Changing a minibinder against the glycine cleavage system H protein

The target is the bacterial glycine cleavage system H protein: MRYGNADIPEDLSYTKNHLWVAIRDGVCTLGWTDYIQSNAGDVNYVELPEKGTMVDLDEDFGSIETSKWVDRLYSPVKGEVIGVNGKVISQPDLINKAPFDEGWFVRIKPNSETDSQNLMSATEYLEYLKACEEGN

The starting binder is: SELERLQAEALALDRRIVRSFSRSQRKLFRRRMIEAMGEAGSGRYEYASMSEEELRRLIRTMLRVEAQVRAAN

Modelled complex:
């Protein structure tokens, strides 16, 4: 589905901080949505944690910088970072070019299946985006 | 313009703080910013939509909180 020119894949979950979450074999992969990357401008710098880092719900695990913004990355799950995408550290514009593919950030193994705070379906995220822009 | 100068100053300060702080320092910084500014202190700062007065308040607050975080081991 789409919101304007922004793609919203229906098989992902989403957060209010504009992260997509892919859940496969009990592992959560996180990245920025097409909506946020298109509004942020060119990504210049990405800081991600080291593999093995333990993160709590809503804990800052990294950051992204563009010409417009500094955005802090808050984890929607409590668990262990078991994968880190070194490609986006070395080539940050992959986040703009392929947000749902090569632009992923981290993979987290959750401590428990019930710790998916504030996850939305694609439809719920679409409605959230509409509400954000209408409330402006 | 003064608005553009303040926007650039706020962005540069925000970058410095994020890049220089450990995860524990970022956690403390966020908590202190929320205490000082409410929900506006909790996330991404929307410099382009802020007035000059709002930007001056943000910059002053970030500098004060940065100093507090650095003083706390």
């Amino acid at each position: 589905m789409r919101y304007g020119n922004a793609d919203i894949p229906e098989d992902l979950s989403y957060t209010k901080n504009h992260l997509w979450v892919a859940i496969r074999d009990g592992v959560c992969t996180l990245g920025w949505t097409d909506y946020i990357q298109s509004n942020a401008g060119d990504v210049n710098y990405v800081e991600l944690p080291e593999k093995g880092t333990m993160v709590d719900l809503d804990e800052d695990f990294g950051s992204i910088e563009t010409s417009k913004w500094v955005d802090r990355l808050y984890s929607p799950v409590k668990g262990e970072v078991i994968g880190v995408n070194g490609k986006v550290i070395s080539q940050p514009d992959l986040i703009n070019k392929a947000p749902f593919d090569e632009g992923w950030f981290v993979r987290i193994k959750p401590n428990s299946e019930t710790d998916s705070q504030n996850l939305m379906s694609a439809t719920e995220y679409l409605e959230y985006l509409k509400a954000c822009e209408e409330g402006n | 313009s003064e608005l553009e100068r303040l926007q650039a100053e706020a962005l540069a300060l925000d970058r410095r703080i994020v890049r220089s702080f450990s995860r524990s320092q970022r956690k403390l910084f966020r908590r202190r910013m929320i205490e000082a500014m409410g929900e506006a202190g909790s996330g991404r700062y929307e410099y382009a939509s802020m007035s000059e007065e709002e930007l001056r308040r943000l910059i002053r607050t970030m500098l004060r909180v940065e100093a507090q975080v650095r003083a706390a081991n």

All structures and changes in binding described here are computed predictions, not measurements.

Q: Does changing binder aspartate 14 to histidine, arginine 15 to lysine, arginine 26 to glutamate and serine 42 to threonine reduce predicted binding?

A: Yes, greatly, and the mutant cannot be placed reliably on the target. In the parent sequence, Asp14 and Arg15 on the first helix form salt bridges with target Arg72 and Glu65, respectively. Arg26 on the second helix pairs with target Glu47 and Asp60, which would probably repel a glutamate.

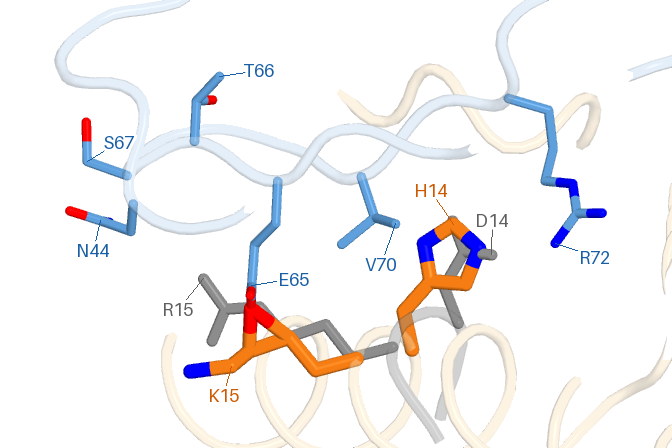
Binder arginine 15 to lysine and aspartate 14 to histidine near target Glu65, Val70 and Arg72, with old side chains gray, new ones orange and target residues blue. Here and below, any dashes link polar atoms that lie close in one sampled model; a bond that most other predictions lack is treated as absent in the text.

Q: What does changing binder arginine 15 to lysine, arginine 23 to threonine, arginine 26 to histidine and arginine 44 to alanine do to predicted affinity?

A: It reduces it sharply, leaving no dependable model of the complex. Arg23 had paired with target Glu59, and loop residue Arg44 had rested against target Trp69 and Asp71. Removing so much positive charge plausibly suits this acidic surface poorly.

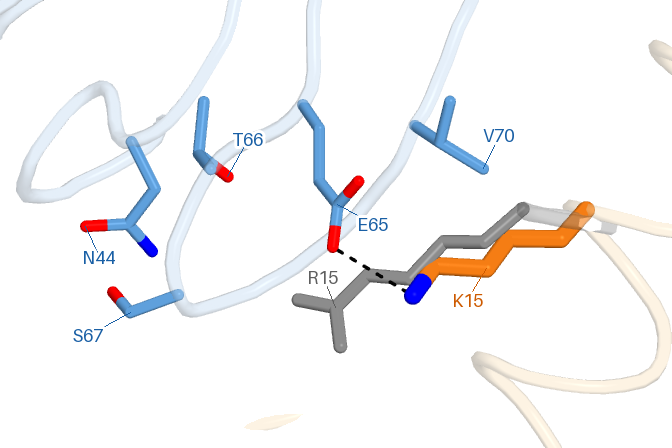
Binder arginine 15 to lysine near target Glu65, Thr66 and Val70.

Q: Does changing binder arginine 15 to methionine, arginine 19 to tyrosine, arginine 26 to serine and tyrosine 47 to aspartate render it less effective in the prediction?

A: Yes, far less effective, with its position uncertain. Arg15 and Arg19 both paired with target Glu65. Methionine and tyrosine offer bulk without charge, and serine cannot replace the salt bridges of Arg26.

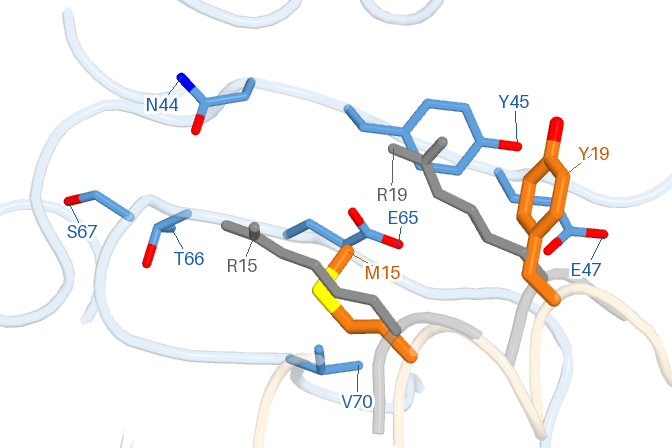
Binder arginine 15 to methionine and arginine 19 to tyrosine, overlaid on the parent's pose near target Tyr45 and Glu65.

Q: Is changing binder valine 18 to arginine, glutamate 46 to aspartate and arginine 70 to lysine predicted to gain affinity?

A: No, it reduces affinity. Val18, on the first helix, lay against target Val70 and Arg72. Arginine adds salt bridges to target Glu47 and Glu65 and a hydrogen bond to Ser63, but sits near the like charge of Arg72. Binder Leu11 also loses target Lys68 and Trp69. New salt bridges evidently do not guarantee improvement.

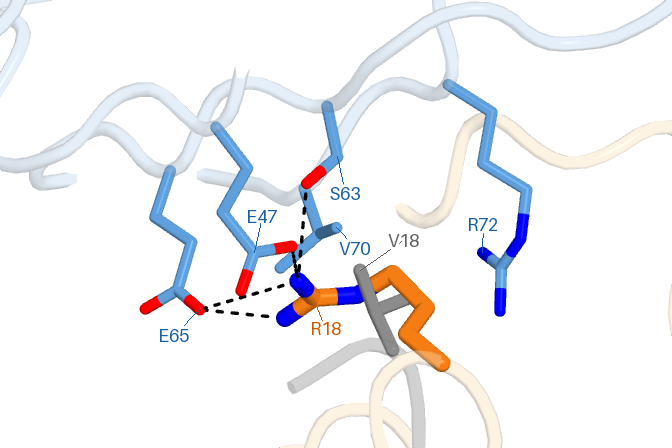
Binder valine 18 to arginine near target Glu47, Glu65 and Arg72.

Q: Does changing binder leucine 11 to glutamine, arginine 23 to lysine, phenylalanine 29 to leucine and arginine 44 to valine reduce predicted binding?

A: Yes, severely, and no convincing complex emerges. Leu11 and Arg44 both touched target Trp69. Polar glutamine and short valine may cover that ring less well, though neither is tested alone.

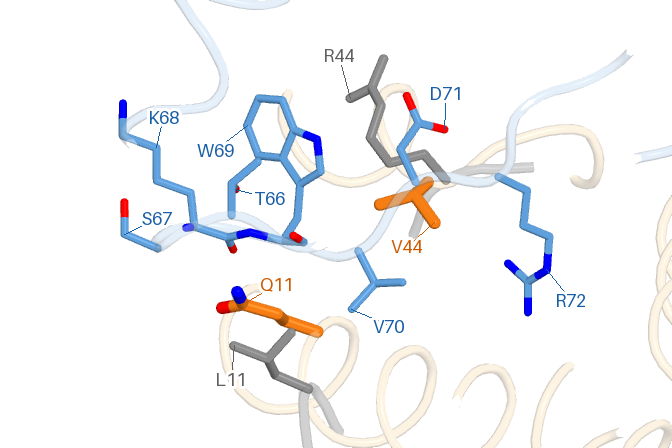
Binder leucine 11 to glutamine and arginine 44 to valine near target Lys68, Trp69 and Asp71.

Q: What does changing binder leucine 11 to phenylalanine, arginine 57 to glutamate, leucine 63 to arginine and arginine 64 to alanine do to predicted affinity?

A: It leaves it about the same, so the parent sequence stays. Phe11 keeps a hydrophobic contact with target Trp69 and trades Lys68 for Val70. The other changes lie on the binder's third helix and make no lasting contact, which probably explains why they are tolerated.

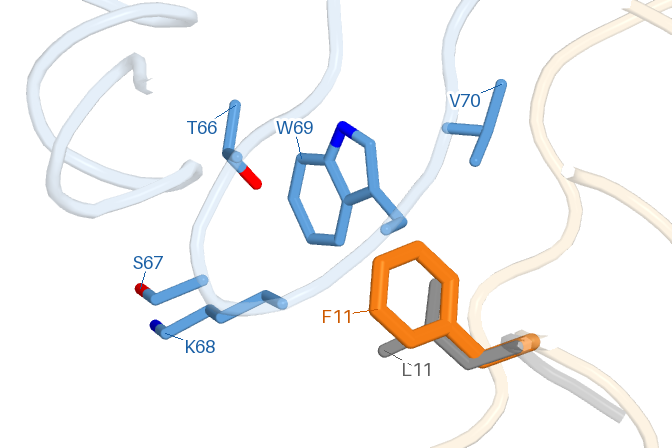
Binder leucine 11 to phenylalanine near target Lys68, Trp69 and Val70.

Q: Does changing binder aspartate 14 to serine, arginine 26 to histidine, phenylalanine 29 to tyrosine and tyrosine 45 to phenylalanine render it less effective in the prediction?

A: Yes, less effective. Ser14 still touches target Val70 but gives up the salt bridge to Arg72. His26 hydrogen-bonds to target Arg72, yet no longer pairs with Glu47 or Asp60. Neutral contacts seem a poor exchange for these charge pairs.

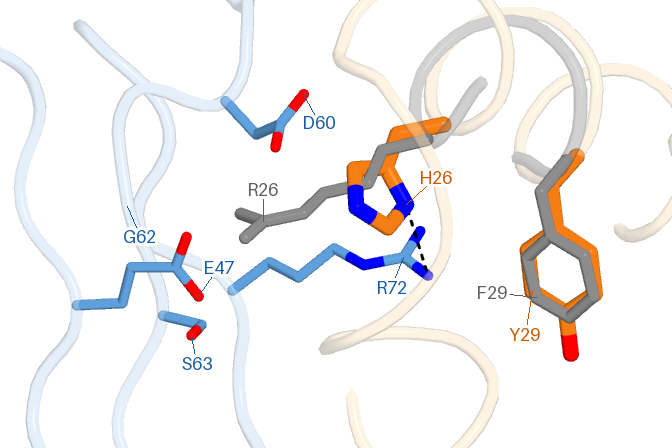
Binder arginine 26 to histidine and phenylalanine 29 to tyrosine near target Glu47, Asp60 and Arg72.

Q: Is changing binder valine 18 to arginine, lysine 27 to arginine and glutamate 46 to aspartate predicted to gain affinity?

A: No, it reduces affinity. Arg18 again reaches target Glu47 and Glu65, and Arg27 adds salt bridges to target Asp56 and Glu59. Binder Leu11 and Asp14 lose packing contacts. Both mutants with Arg18 so far also carry Asp46, so their effects cannot be separated.

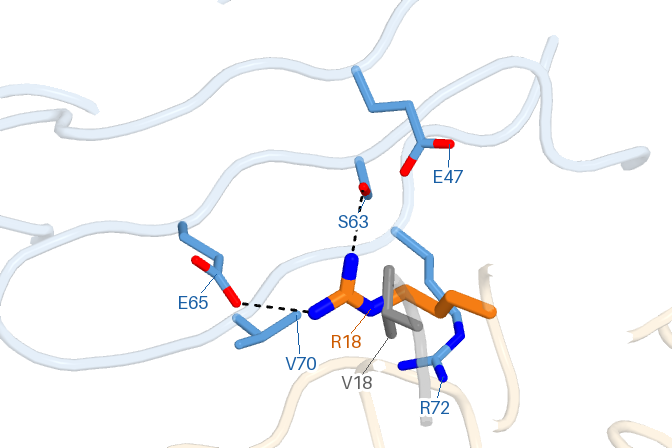
Binder valine 18 to arginine near target Glu47, Ser63 and Arg72.

Q: Does changing binder alanine 10 to phenylalanine, valine 18 to arginine and glutamate 39 to aspartate reduce predicted binding?

A: No, it increases it greatly, and this mutant becomes the parent sequence. The binder shifts on the target. Phe10, on the first helix, covers target Val70, which alanine did not reach. Arg18 lies against target Ser63 and Arg72, while Asp39 makes no steady contact.

In this pose, binder Leu11 moves to target Glu65 and Arg19 hydrogen-bonds to target Tyr45. Binder loop residues Tyr45, Tyr47 and Ala48 form backbone hydrogen bonds with target Val70 and Lys68. The new hydrophobic contact and closer loop may explain the gain, but no single change can claim it.

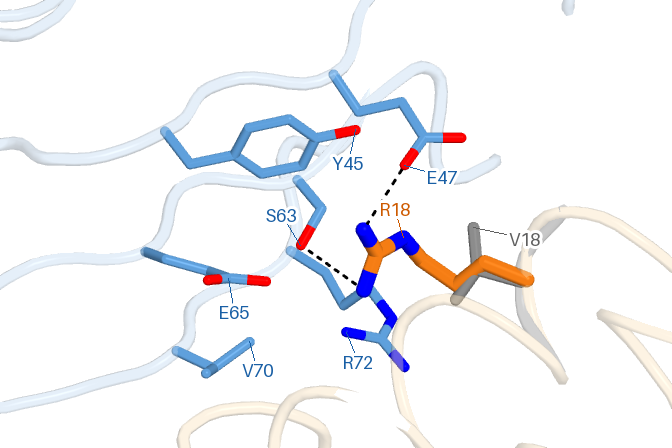
Binder valine 18 to arginine, with the old binder overlaid on the new pose, near target Ser63, Val70 and Arg72.

Q: What does changing binder arginine 15 to glutamate, arginine 26 to glutamate, arginine 30 to isoleucine and arginine 44 to asparagine do to predicted affinity?

A: It reduces it drastically, and the placement becomes unreliable. Each arginine had an acidic target partner: Glu65 for Arg15, Glu59 and Asp60 for Arg26, Asp58 for Arg30, and Asp71 for Arg44. The glutamates probably turn attraction into repulsion.

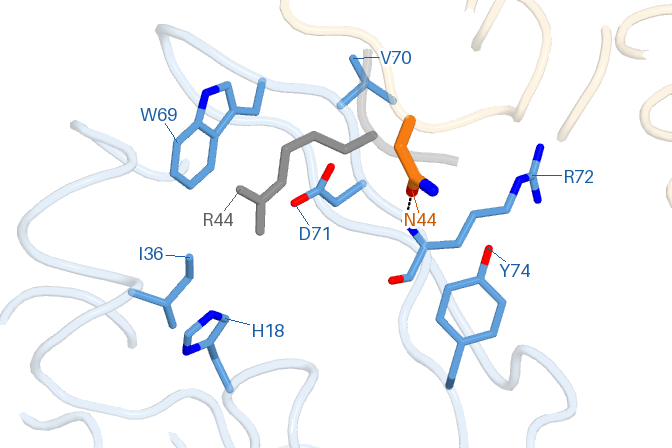
Binder arginine 44 to asparagine near target Trp69 and Asp71.

Q: Does changing binder aspartate 14 to glutamate, arginine 19 to aspartate, arginine 26 to alanine and alanine 48 to arginine render it less effective in the prediction?

A: Yes, much less effective. Glu14 preserves the salt bridge to target Arg72, but Asp19 loses the one to target Glu47 and only grazes target Tyr45. Ala26 falls short of its acidic neighbors, and Arg48 loses the backbone hydrogen bond to target Lys68. These losses seem likelier causes than the conservative change at 14.

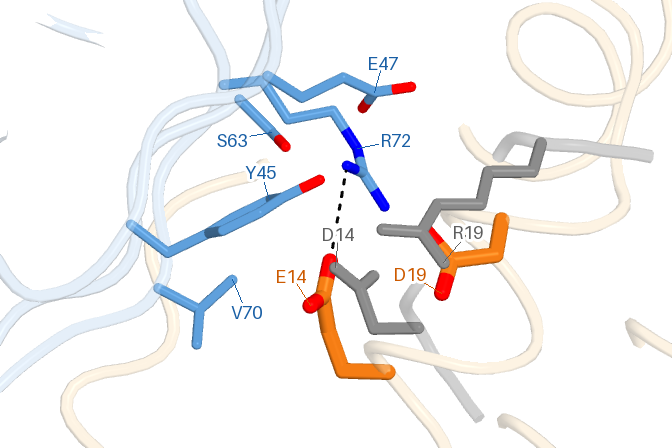
Binder aspartate 14 to glutamate and arginine 19 to aspartate near target Tyr45, Glu47 and Arg72.

Q: Is changing binder phenylalanine 10 to tyrosine, arginine 15 to leucine, arginine 44 to glutamate and tyrosine 45 to phenylalanine predicted to gain affinity?

A: No, it reduces affinity greatly. The binder moves, and Tyr10, Leu15 and Phe45 have no steady target contact. Glu44 leaves target Trp69 and Asp71 and merely brushes His18. Repulsion from Asp71 may help displace the loop.

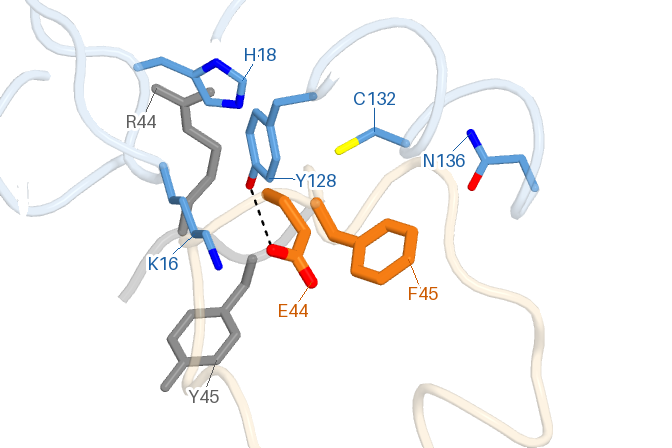
Binder arginine 44 to glutamate and tyrosine 45 to phenylalanine, with the old binder overlaid on the new pose, near target Lys16, His18 and Tyr128.

Q: Does changing binder arginine 15 to asparagine, arginine 26 to glutamine, arginine 44 to glutamine and tyrosine 47 to histidine reduce predicted binding?

A: Yes, greatly, with no trustworthy bound arrangement. Amides can hydrogen-bond but lack arginine's charge. Binder Tyr47 had lain across target Lys68, Trp69 and Val70 and hydrogen-bonded to the Thr66 backbone, a span histidine may be too small to match.

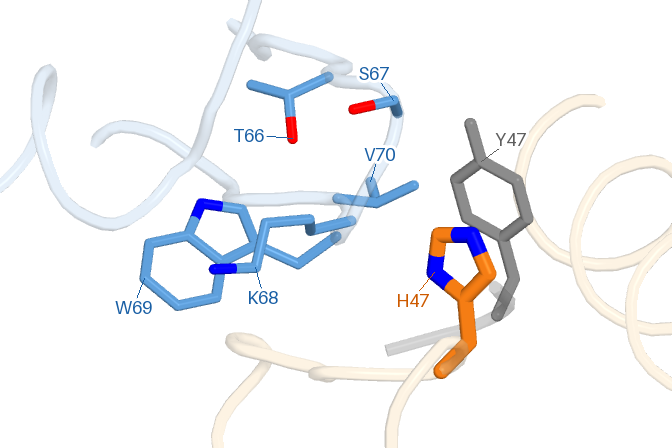
Binder tyrosine 47 to histidine near target Thr66, Lys68 and Trp69.

Q: What does changing binder phenylalanine 21 to leucine, arginine 23 to lysine, lysine 27 to arginine and arginine 60 to glutamine do to predicted affinity?

A: It raises it, and this mutant becomes the parent sequence. Lys23 keeps arginine's salt bridges to target Asp56 and Glu59 and its hydrogen bond to the Met54 backbone, and now also rests against Glu59. Arg27 only skims target Asp56, while Leu21 and Gln60 make no steady contact. Binder Arg18 gains hydrogen bonds to the backbone of target Asp60 and Phe61, so the benefit may be partly indirect.

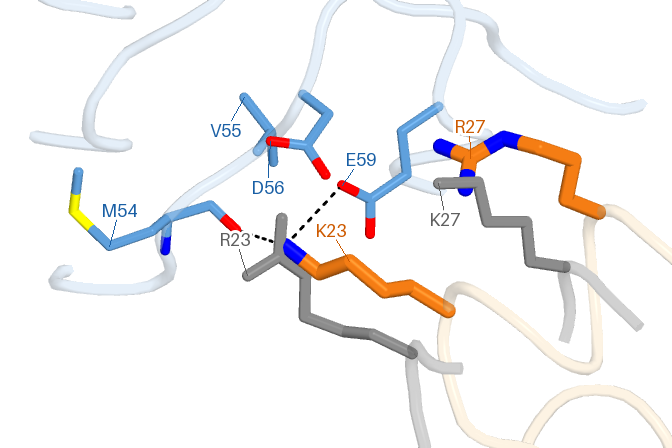
Binder arginine 23 to lysine and lysine 27 to arginine near target Met54, Asp56 and Glu59.

Q: Does changing binder leucine 11 to tyrosine, arginine 30 to lysine, glutamate 46 to tyrosine and alanine 48 to histidine render it less effective in the prediction?

A: Yes, far less effective. Tyr11 hydrogen-bonds to target Glu65, but binder Arg15 loses its salt bridge there. Lys30 keeps target Asp58 while losing the hydrogen bond to Tyr74, and Tyr46 stays on target Trp69. His48 loses the backbone bond to target Lys68, as Arg48 did, suggesting that bulk fits poorly here.

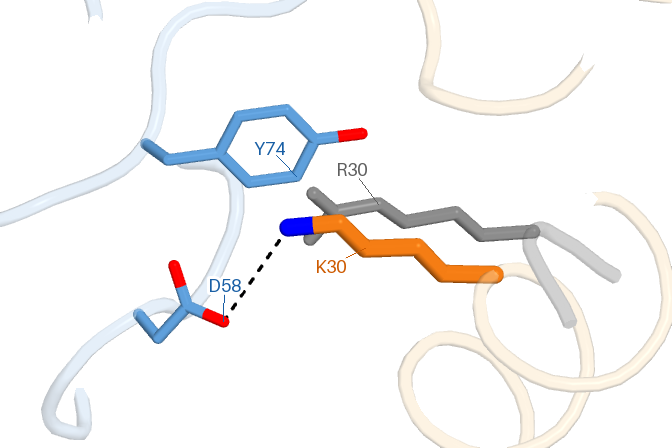
Binder arginine 30 to lysine near target Asp58 and Tyr74.

Q: Is changing binder arginine 44 to glutamate, tyrosine 47 to aspartate and alanine 48 to arginine predicted to gain affinity?

A: No, affinity falls steeply, and the binder's position is unresolved. Glu44 would face target Asp71, and Asp47 has no ring to lay against target Trp69. With the helices unchanged in sequence, this mutant points to the loop's importance.

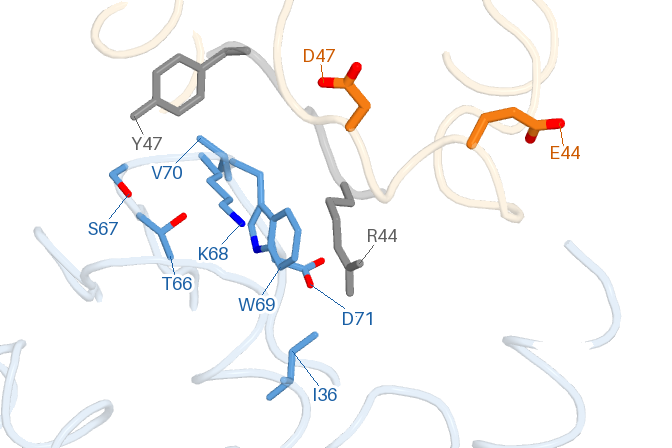
Binder arginine 44 to glutamate and tyrosine 47 to aspartate, overlaid on the parent's pose near target Trp69 and Asp71.

Q: Does changing binder arginine 18 to glutamine, arginine 27 to valine, arginine 44 to histidine and glutamate 46 to phenylalanine reduce predicted binding?

A: No, binding roughly holds, and the parent sequence stays. His44 replaces the salt bridge to target Asp71 with a hydrogen bond and, like Phe46, touches target Trp69. Gln18 loses the salt bridges to target Glu47 and Asp60 but removes a like charge beside Arg72, which may compensate. Binder Arg30 also loses its salt bridge to target Asp58, so the contacts do not fully explain the result.

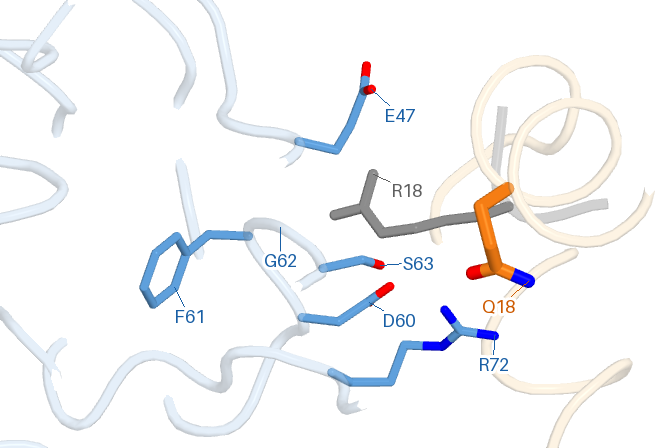
Binder arginine 18 to glutamine near target Glu47, Asp60 and Arg72.

Q: What does changing binder arginine 15 to threonine, serine 42 to glutamate, arginine 44 to isoleucine and tyrosine 47 to histidine do to predicted affinity?

A: It reduces it greatly. Thr15 reaches neither target Tyr45 nor Glu65, and Ile44 touches target Asp71 without a polar bond. His47 retains only target Trp69, losing the hydrogen bonds to the Thr66 and Lys68 backbone. Both helix and loop appear to lose anchors.

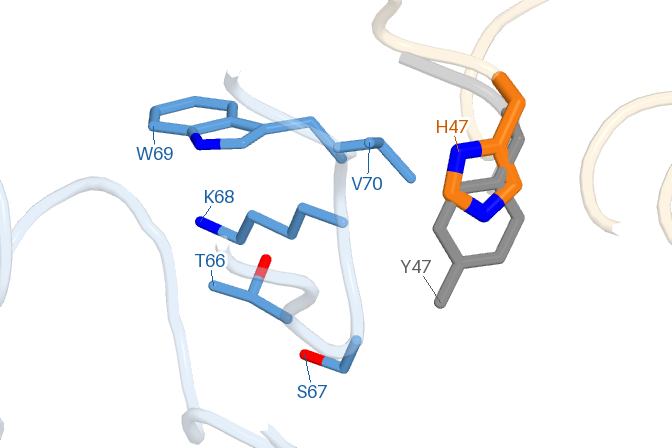
Binder tyrosine 47 to histidine near target Thr66, Trp69 and Val70.

Q: Does changing binder phenylalanine 10 to glycine, arginine 18 to serine and arginine 30 to phenylalanine render it less effective in the prediction?

A: Yes, far less effective, and no reliable complex is found. Glycine cannot cover target Val70 and may loosen the helix, while Phe30 cannot pair with target Asp58. Since a mutant with Gln18 holds up, lost charge at 18 is unlikely to be the whole cause.

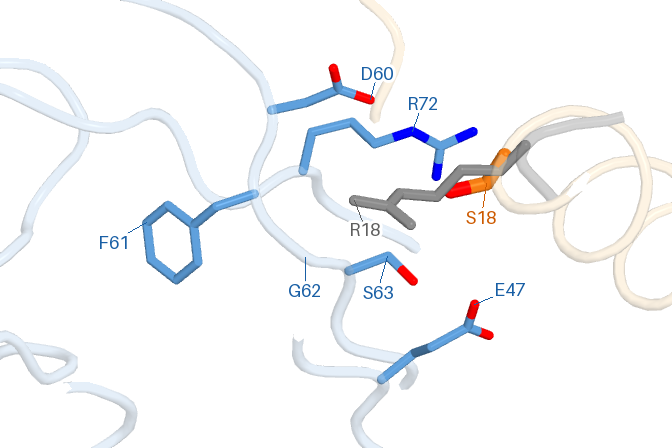
Binder arginine 18 to serine, overlaid on the parent's pose near target Glu47, Asp60 and Arg72.

The best design overall carries alanine 10 to phenylalanine, valine 18 to arginine, phenylalanine 21 to leucine, arginine 23 to lysine, lysine 27 to arginine, glutamate 39 to aspartate and arginine 60 to glutamine. It is predicted to bind far better than the starting binder, with a confidently modelled interface.

Its sequence is: SELERLQAEFLALDRRIRRSLSKSQRRLFRRRMIEAMGDAGSGRYEYASMSEEELRRLIQTMLRVEAQVRAAN

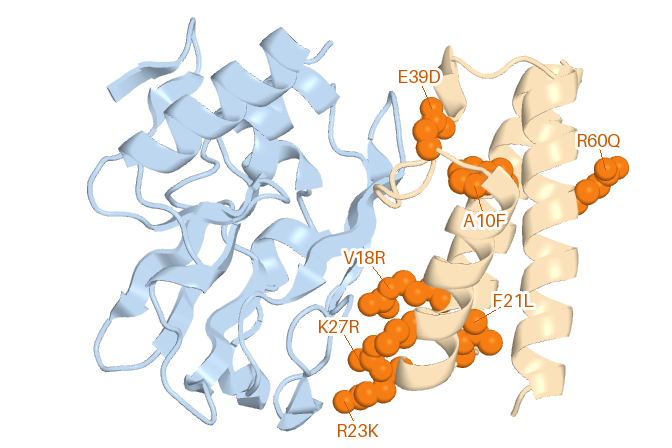
The whole final complex, with the target pale blue, the binder pale orange and side chains that differ from the start as orange spheres.

Against this target, the predictions favor long, positive side chains facing the acidic surface: binder Arg15 at target Glu65, Arg19 at Glu47, Lys23 at Asp56 and Glu59, Arg26 at Glu59 and Asp60, and Arg30 at Asp58. Every mutant that replaces Arg15 or Arg26 fares worse, though always alongside other changes. Binder position 18 accepts arginine or glutamine, and an acid at 14 suits target Arg72.

The predictions also favor binder Phe10 over target Val70 and a loop held along target Lys68 to Asp71. That loop does best with tyrosine at 47, small alanine at 48, and arginine or histidine at 44. Avoid acids at binder positions 15, 19, 26 and 44, smaller residues at 47 and bulk at 48, and treat an added salt bridge as no guarantee of better predicted binding.